Client: What is the starting design, and how does it sit on its target?

Consultant: It is a 76-residue minibinder against protein GUCD1 isoform X1 from Planococcus citri. Every structure and outcome here is a computed prediction, with no assay behind it.

Target: MQQVLAEENEEDSDYSTVPIVCITIPLRLTIQQNNWDCGISCIAMVLSDDKLAYFNKHKEDIITEEGIEFNTWTIDLAYLLKKFDLKFKYYTSTIGICPIYYQHRYYNSLLPNDETRVNKKFENAKRNGISIVVKILHISKLIHHLSDCGPIIVLTNANLLTCDVCNKKGDSVSSVTLPYQGHYVVIVGYSFLTNDILYKNPSGNHDVCRMSFTQFDSARHSFGTDDDVILIF

Starting binder: MRLFRRGDIGFRAQIDAYYEGRKPERVADMVVPAPSDSDEAREEAKRVALRKAARQRPGFRPEDVRRIEAERVRRR

Computed backbone of the complex, before any changes:
């Protein structure tokens, strides 16, 4: 996989077409209520006020209808977004459940309860109007989406997340050797002045967290994430 | 993607909008590159921010704007 953030060869481009230098998409932070519902909080952050009010009023029924209890998969989030008629595209490196996960401690304790639901949702996604693309998106595509379209829901390895604002250091070396722990965040912007990604963390203590482009790629390309991103339009 | 380099000029455009029954809300916050430090470039940065806010926020209308500002930013 190529990690390309460089723009050196684009200096000849028309300056009026240069991507925005910095952007922060205004979203209100939603803090997760439980250690398992970070993805639900991400959904709440991308809903308009009217849809959010409806979601909050009917939350338990909606989550039960989707079969979500204590394990939220990216495909579940896509179905929630579709239920609320949001425009999005779901990119992943893997359709369905990666075979290696059946032998991995993090996933094999989840799969007895989740396997049938997740596989069926993937099988029915196109029929339900859910666009899933098997592709690992380069960070430059994410930056262009943030500049032109909207926020991004990203699955990360929580052990690799850092935040310069919170002084959350995450032991990057030790975290690489630790078991995977899935965690959803919402990417709301970037800055070429400080060379970082801006994100909303459902488990964080600050309104906007920041991490370098390199750390962002490390966290989202970790074993266990399937490189999942959902682009919100 | 083009990096914002030393000597480049930009304007930080910020837009606050009024929504019925609520405090004004920030609906756009971005640094727009500019060819020069001119009034025309400053106004263009505001227009860019308005267009992006309208595209990214369904139901946003220009009459919802309470404040729109653009402040010079320069890479040192």
């Amino acid at each position: 996989m190529q990690q390309v953030l460089a723009e050196e060869n684009e200096e000849d481009s028309d300056y009026s077409t240069v991507p925005i230098v910095c952007i922060t998409i205004p979203l209100r932070l939603t803090i997760q209520q439980n250690n398992w519902d970070c993805g639900i909080s991400c959904i709440a952050m991308v809903l308009s006020d009217d849809k959010l009010a409806y979601f909050n009023k009917h939350k338990e029924d909606i989550i039960t209808e989707e079969g979500i209890e204590f394990n939220t998969w990216t495909i579940d989030l896509a179905y929630l977004l579709k239920k609320f008629d949001l425009k999005f595209k779901y990119y992943t490196s893997t359709i369905g459940i990666c075979p290696i996960y059946y032998q991995h401690r993090y996933y094999n304790s989840l799969l007895p309860n989740d396997e049938t639901r997740v596989n069926k949702k993937f099988e029915n996604a196109k029929r339900n109007g859910i666009s899933i693309v098997v592709k690992i998106l380069h960070i430059s595509k994410l930056i262009h989406h943030l500049s032109d379209c909207g926020p991004i829901i990203v699955l990360t390895n929580a052990n690799l997340l850092t935040c310069d604002v919170c002084n959350k250091k995450g032991d990057s070396v030790s975290s690489v050797t630790l078991p995977y722990q899935g965690h959803y965040v919402v990417i709301v912007g970037y800055s070429f002045l400080t060379n970082d990604i801006l994100y909303k963390n459902p488990s964080g203590n600050h309104d906007v967290c920041r991490m370098s482009f390199t750390q962002f790629d490390s966290a989202r390309h970790s074993f266990g994430t399937d490189d999942d991103v959902i682009l919100i339009f | 993607m083009r990096l914002f380099r030393r000597g480049d000029i930009g304007f930080r455009a910020q837009i606050d909008a009024y929504y019925e029954g609520r405090k004004p809300e920030r609906v756009a916050d971005m640094v727009v590159p500019a060819p020069s430090d001119s009034d025309e470039a400053r106004e263009e940065a505001k227009r860019v921010a308005l267009r992006k806010a309208a595209r990214q926020r369904p139901g946003f209308r220009p009459e919802d704007v309470r404040r729109i500002e653009a402040e010079r930013v320069r890479r040192r």

The binder's second strand pairs with the target's Val21–Thr24 strand. Its N-terminal loop rests against target Phe192 and Leu193, and its helix reaches target Ser147–Cys149.

Client: What does the mutant with binder changes P33L and K52I do?

Consultant: The modelled interface improves greatly, and this becomes the running best. Unlike proline, strand residue Leu33 has a backbone NH, and it hydrogen-bonds to target Pro19, plausibly extending the pairing. On the helix, Ile52 keeps lysine's contact with target Ile20 but loses its bonds to target Ser147 and Asp148; binder Arg55 takes over the Asp148 salt bridge. Either change could be responsible.

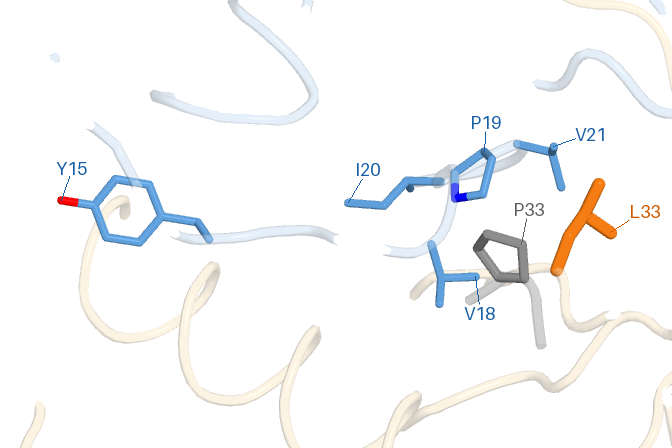
P33L beside target Val18–Val21, with the old side chain gray, the new one orange and target residues blue. Here and below, any dashes link polar atoms that lie close in one sampled model; a bond that most other predictions lack is treated as absent in the text.

Client: And R2V with A28Y?

Consultant: They are predicted to impair binding severely. Loop residue Arg2 lies against target Pro19, while strand residue Ala28 grazes target Pro26. The mutant cannot be placed reliably, so crowding by tyrosine is only a guess.

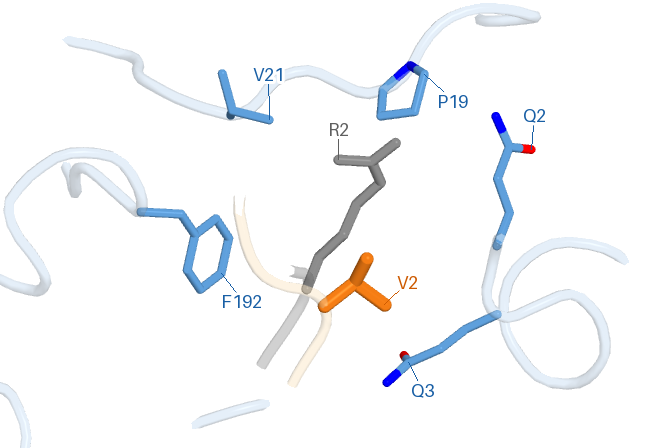
R2V overlaid on the earlier pose, near target Pro19, Val21 and Phe192.

Client: What about A13V and Q56I?

Consultant: The modelled interface deteriorates sharply. Position 13, in the first strand, has no lasting target contact either way. On the helix, Ile56 retains glutamine's packing against target Ile25, Cys149 and Gly150, but cannot replace its hydrogen bond to the target's Leu146 backbone.

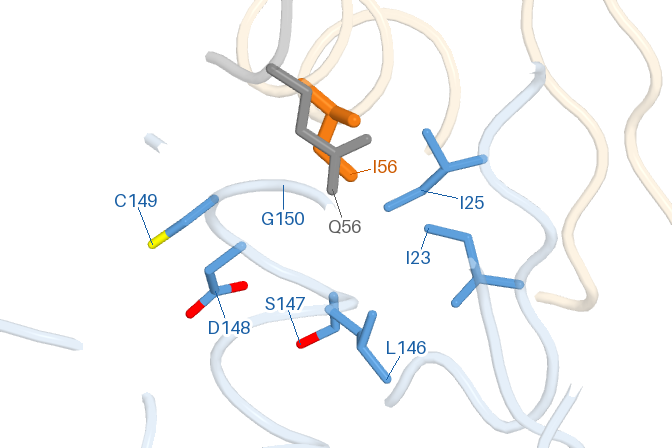
Q56I among target Ile25, Leu146, Cys149 and Gly150.

Client: Suppose Q56I comes with G21N?

Consultant: That mutant is less likely to bind, by the model. Loop position 21 stays off the target, and Ile56 again packs without the hydrogen bond.

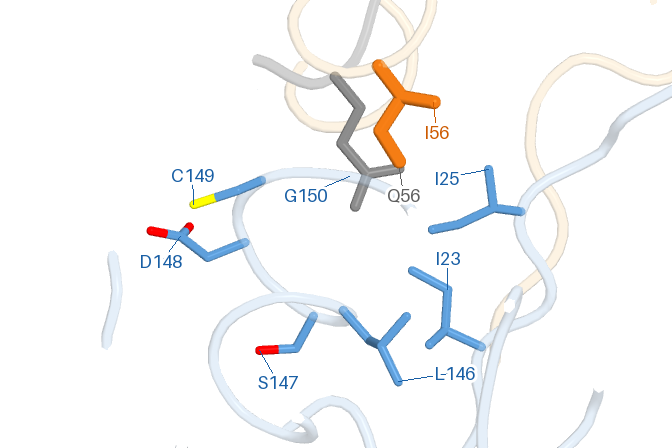
Q56I with target Ile23, Ile25 and Leu146–Gly150.

Client: And Q56I with K23R?

Consultant: This is predicted to be damaging. Loop position 23 makes no stable contact, while Ile56 loses both the hydrogen bond and its contact with target Gly150. Three setbacks with different partners suggest that the glutamine matters.

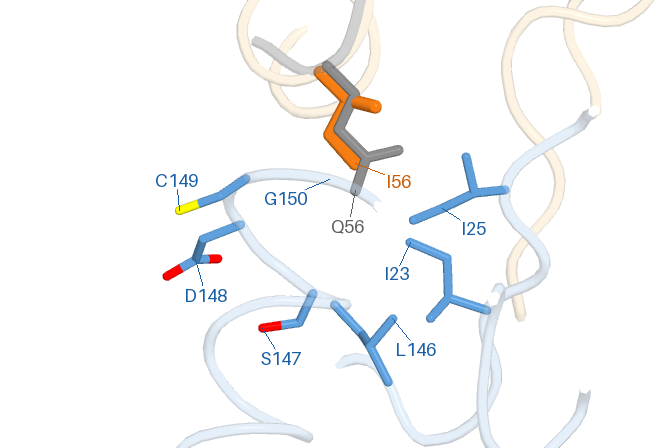
Q56I near target Ile25, Leu146 and Cys149.

Client: How does K23R fare with P24D?

Consultant: The pair is predicted to improve binding and joins the running best. Neither loop position engages the target, before or after. Nearby binder Glu20 gains packing and a backbone hydrogen bond at target Asp49, despite their like charges. Replacing proline may let the loop settle differently.

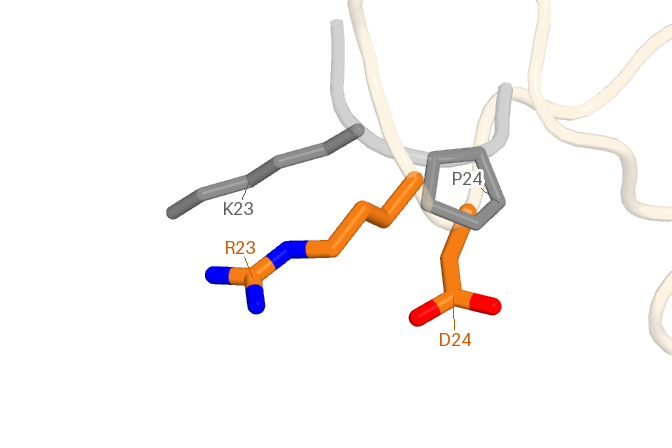
K23R and P24D, with no target residue close enough to draw.

Client: What happens with Q56V and R57L?

Consultant: The modelled interface deteriorates. The shorter Val56 loses target Ile25 and the Leu146 bond. In the following loop, Leu57 still touches target Pro26 but cannot make arginine's hydrogen bond to its backbone. Either lost bond could matter.

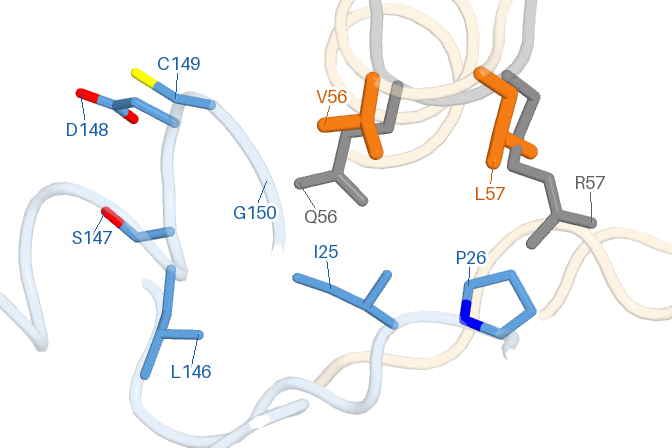
Q56V and R57L beside target Ile25, Pro26 and Leu146–Gly150.

Client: And G21N with R72A?

Consultant: This mutant is more likely to bind, by the model, and becomes the running best. Neither position 21 nor position 72, in the third strand, holds a target contact, and binder Leu33 stops touching target Val21. The contacts leave the gain unexplained.

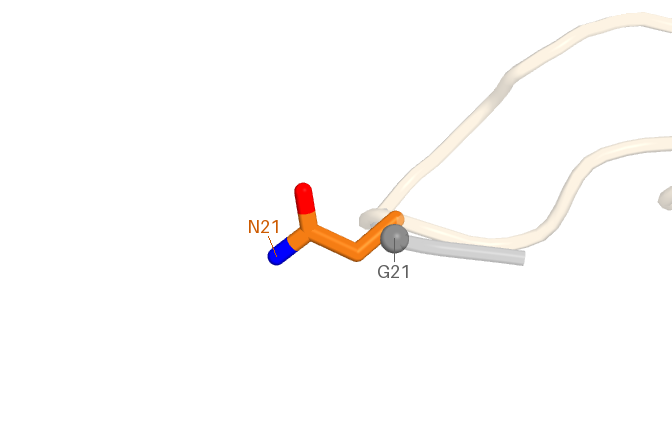
G21N, with no target residue near enough to show.

Client: What do F4R and Q56F do?

Consultant: They are predicted to be highly damaging. Loop residue Phe4 covers target Val21 and Leu193, a hydrophobic patch that charged arginine abandons. Phe56 adds contact with target Ile23 but forfeits the Leu146 bond. Both losses may contribute.

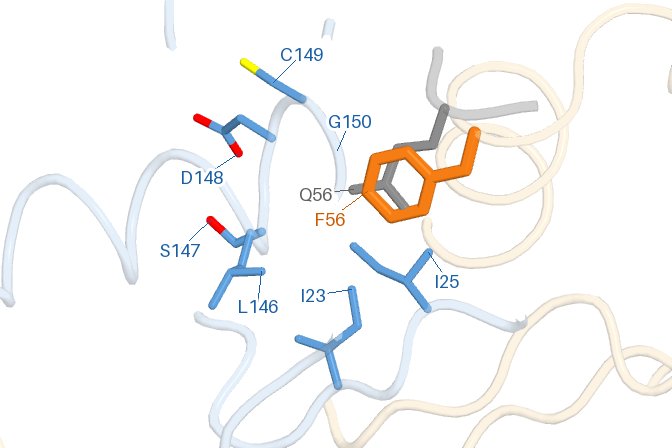
Q56F among target Ile23, Ile25 and Leu146–Gly150.

Client: How about R2M with R22L?

Consultant: These are predicted to impair binding. Met2 leaves target Pro19 and only brushes target Phe192. In the loop, Leu22 gives up arginine's salt bridge to target Asp49 and its contact with target Arg28. Removing the like-charge encounter with Arg28 apparently does not compensate.

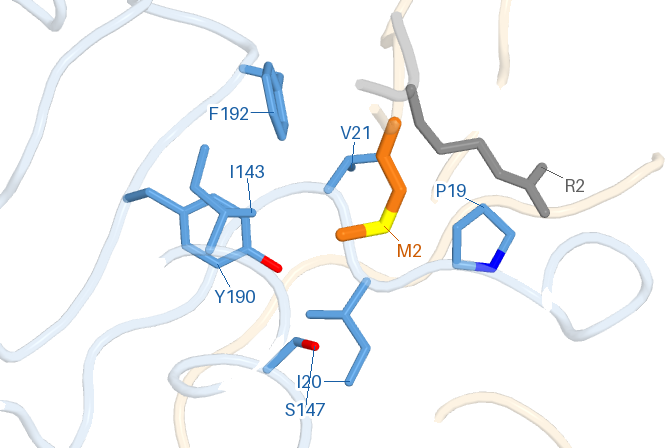
R2M near target Pro19, Ile143 and Phe192.

Client: And V31I with R55H?

Consultant: Binding is less likely, by the model. Ile31 preserves valine's strand pairing and packing with target Val21 and Cys22. On the helix, Arg55 by now only skims target Asp148 and Cys149, whereas histidine hydrogen-bonds to the Asp148 backbone. These contacts do not account for the decline.

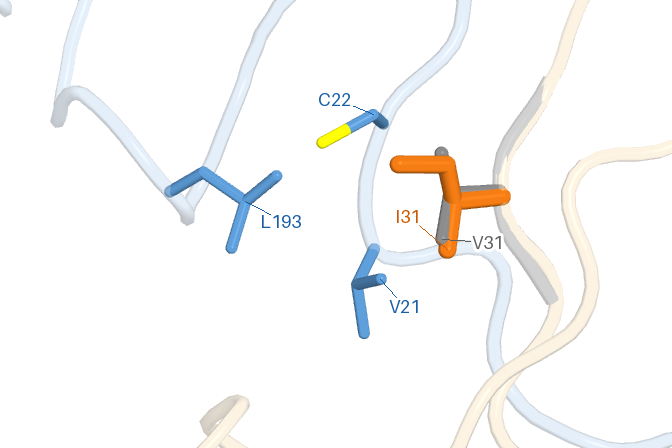
V31I beside target Val21, Cys22 and Leu193.

Client: What follows from M1E and E20I?

Consultant: The modelled interface deteriorates drastically. Met1 rests on target Ile143 and Phe192, nonpolar surroundings that should suit glutamate poorly, and isoleucine cannot supply Glu20's side-chain hydrogen bond. No dependable binding arrangement emerges, so both explanations are tentative.

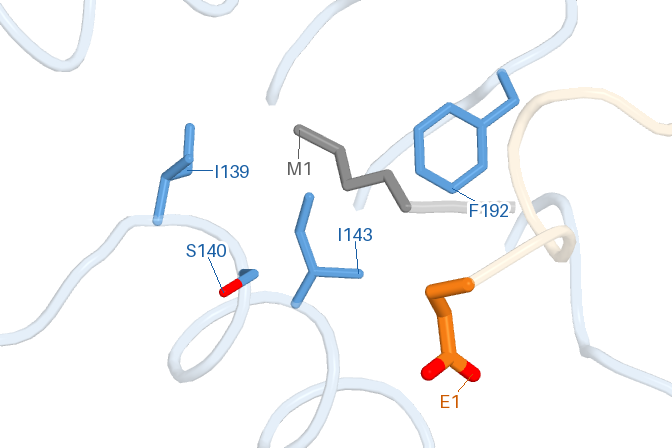
M1E overlaid on the earlier pose, near target Ile143 and Phe192.

Client: What about V31K and L33N?

Consultant: They are predicted to impair binding heavily. Val31 and Leu33 pair with the target backbone and lie against target Val21, Cys22 and Pro19. Polar replacements may undermine that hydrophobic seam, though the mutant's position is too uncertain to tell.

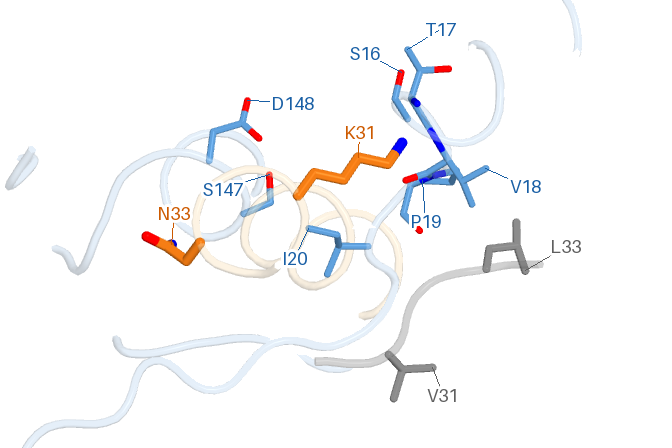
L33N and V31K overlaid on the earlier pose, near target Val18, Pro19 and Ile20.

Client: And V27D with A34L?

Consultant: This mutant is far less likely to bind, by the model. Old and new residues alike only graze the target: strand position 27 at Pro26, loop position 34 at Val18. Yet the binder shifts, losing Phe4's contact with target Leu193 and Glu20's hydrogen bond. Aspartate, a poor strand former, might contribute.

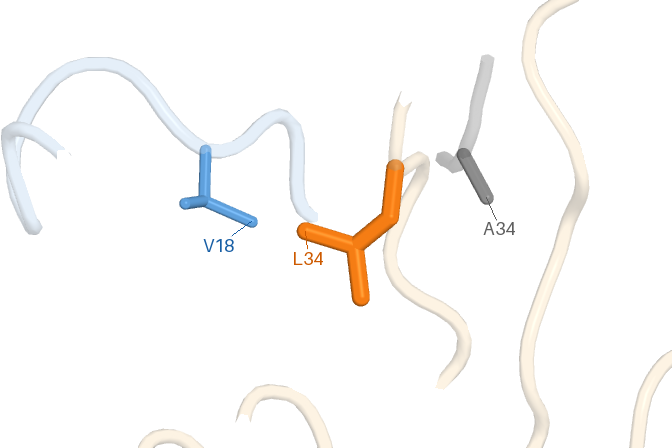
A34L beside target Val18.

Client: How do R22P and Q56M fare?

Consultant: They are predicted to be damaging. Pro22 drops the salt bridge to target Asp49. Met56 keeps glutamine's packing and adds target Asp148 but, like every replacement tried here, lacks the Leu146 bond.

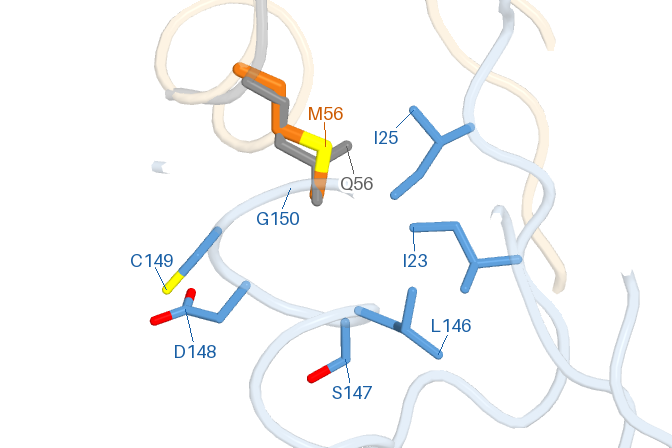
Q56M among target Ile25 and Leu146–Gly150.

Client: And M30F with E44Q?

Consultant: The modelled interface deteriorates badly. Strand residue Met30 nestles against target Ile20 and Ile23, while Glu44 on the helix touches target Tyr15 and hydrogen-bonds to the target's Ser16 backbone. A rigid ring may fit poorly and a neutral amide may bond more weakly, but there is no trustworthy placement to confirm either.

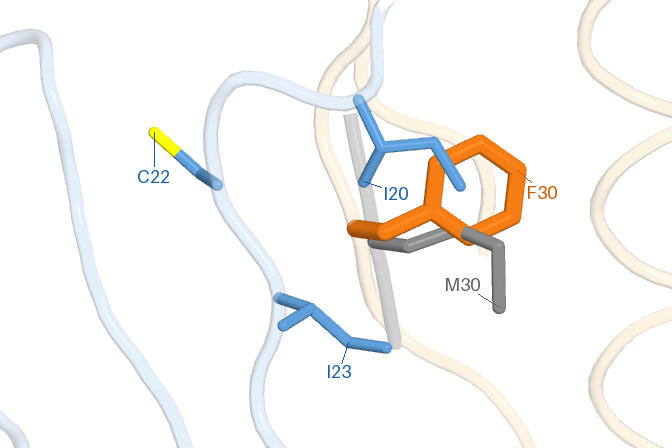
M30F beside target Ile20, Cys22 and Ile23.

Client: Which design is best overall?

Consultant: The one carrying P33L, K52I, K23R, P24D, G21N and R72A. It is predicted to bind far better than the start, with a confidently modelled interface.

Final binder: MRLFRRGDIGFRAQIDAYYENRRDERVADMVVLAPSDSDEAREEAKRVALRIAARQRPGFRPEDVRRIEAEAVRRR

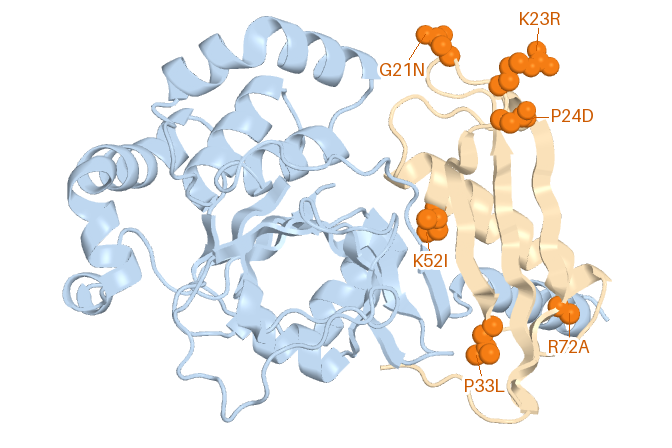
The final complex, with the target pale blue, the binder pale orange and side chains that differ from the start as orange spheres.

Client: What does this target want from a binder?

Consultant: The predictions favor a strand pairing with target Pro19–Thr24 through binder positions 29, 31 and 33, with hydrophobic Met30, Val31 and Leu33 along it. They also favor nonpolar cover from binder Met1 and Phe4 over target Ile143, Phe192 and Leu193, and from Val48 and Ile52 over target Ile20.

Around that core, they favor polar binder side chains: Gln56 for the target's Leu146 backbone, Arg57 for its Pro26 backbone, Glu44 for its Ser16 backbone, and Glu20 and Arg22 for its Asp49.

They disfavor proline at binder position 33, charges on the hydrophobic contacts, and trading hydrogen bonds or salt bridges for nonpolar packing, especially at position 56. Because the changes all come in pairs, each single-residue preference remains an inference.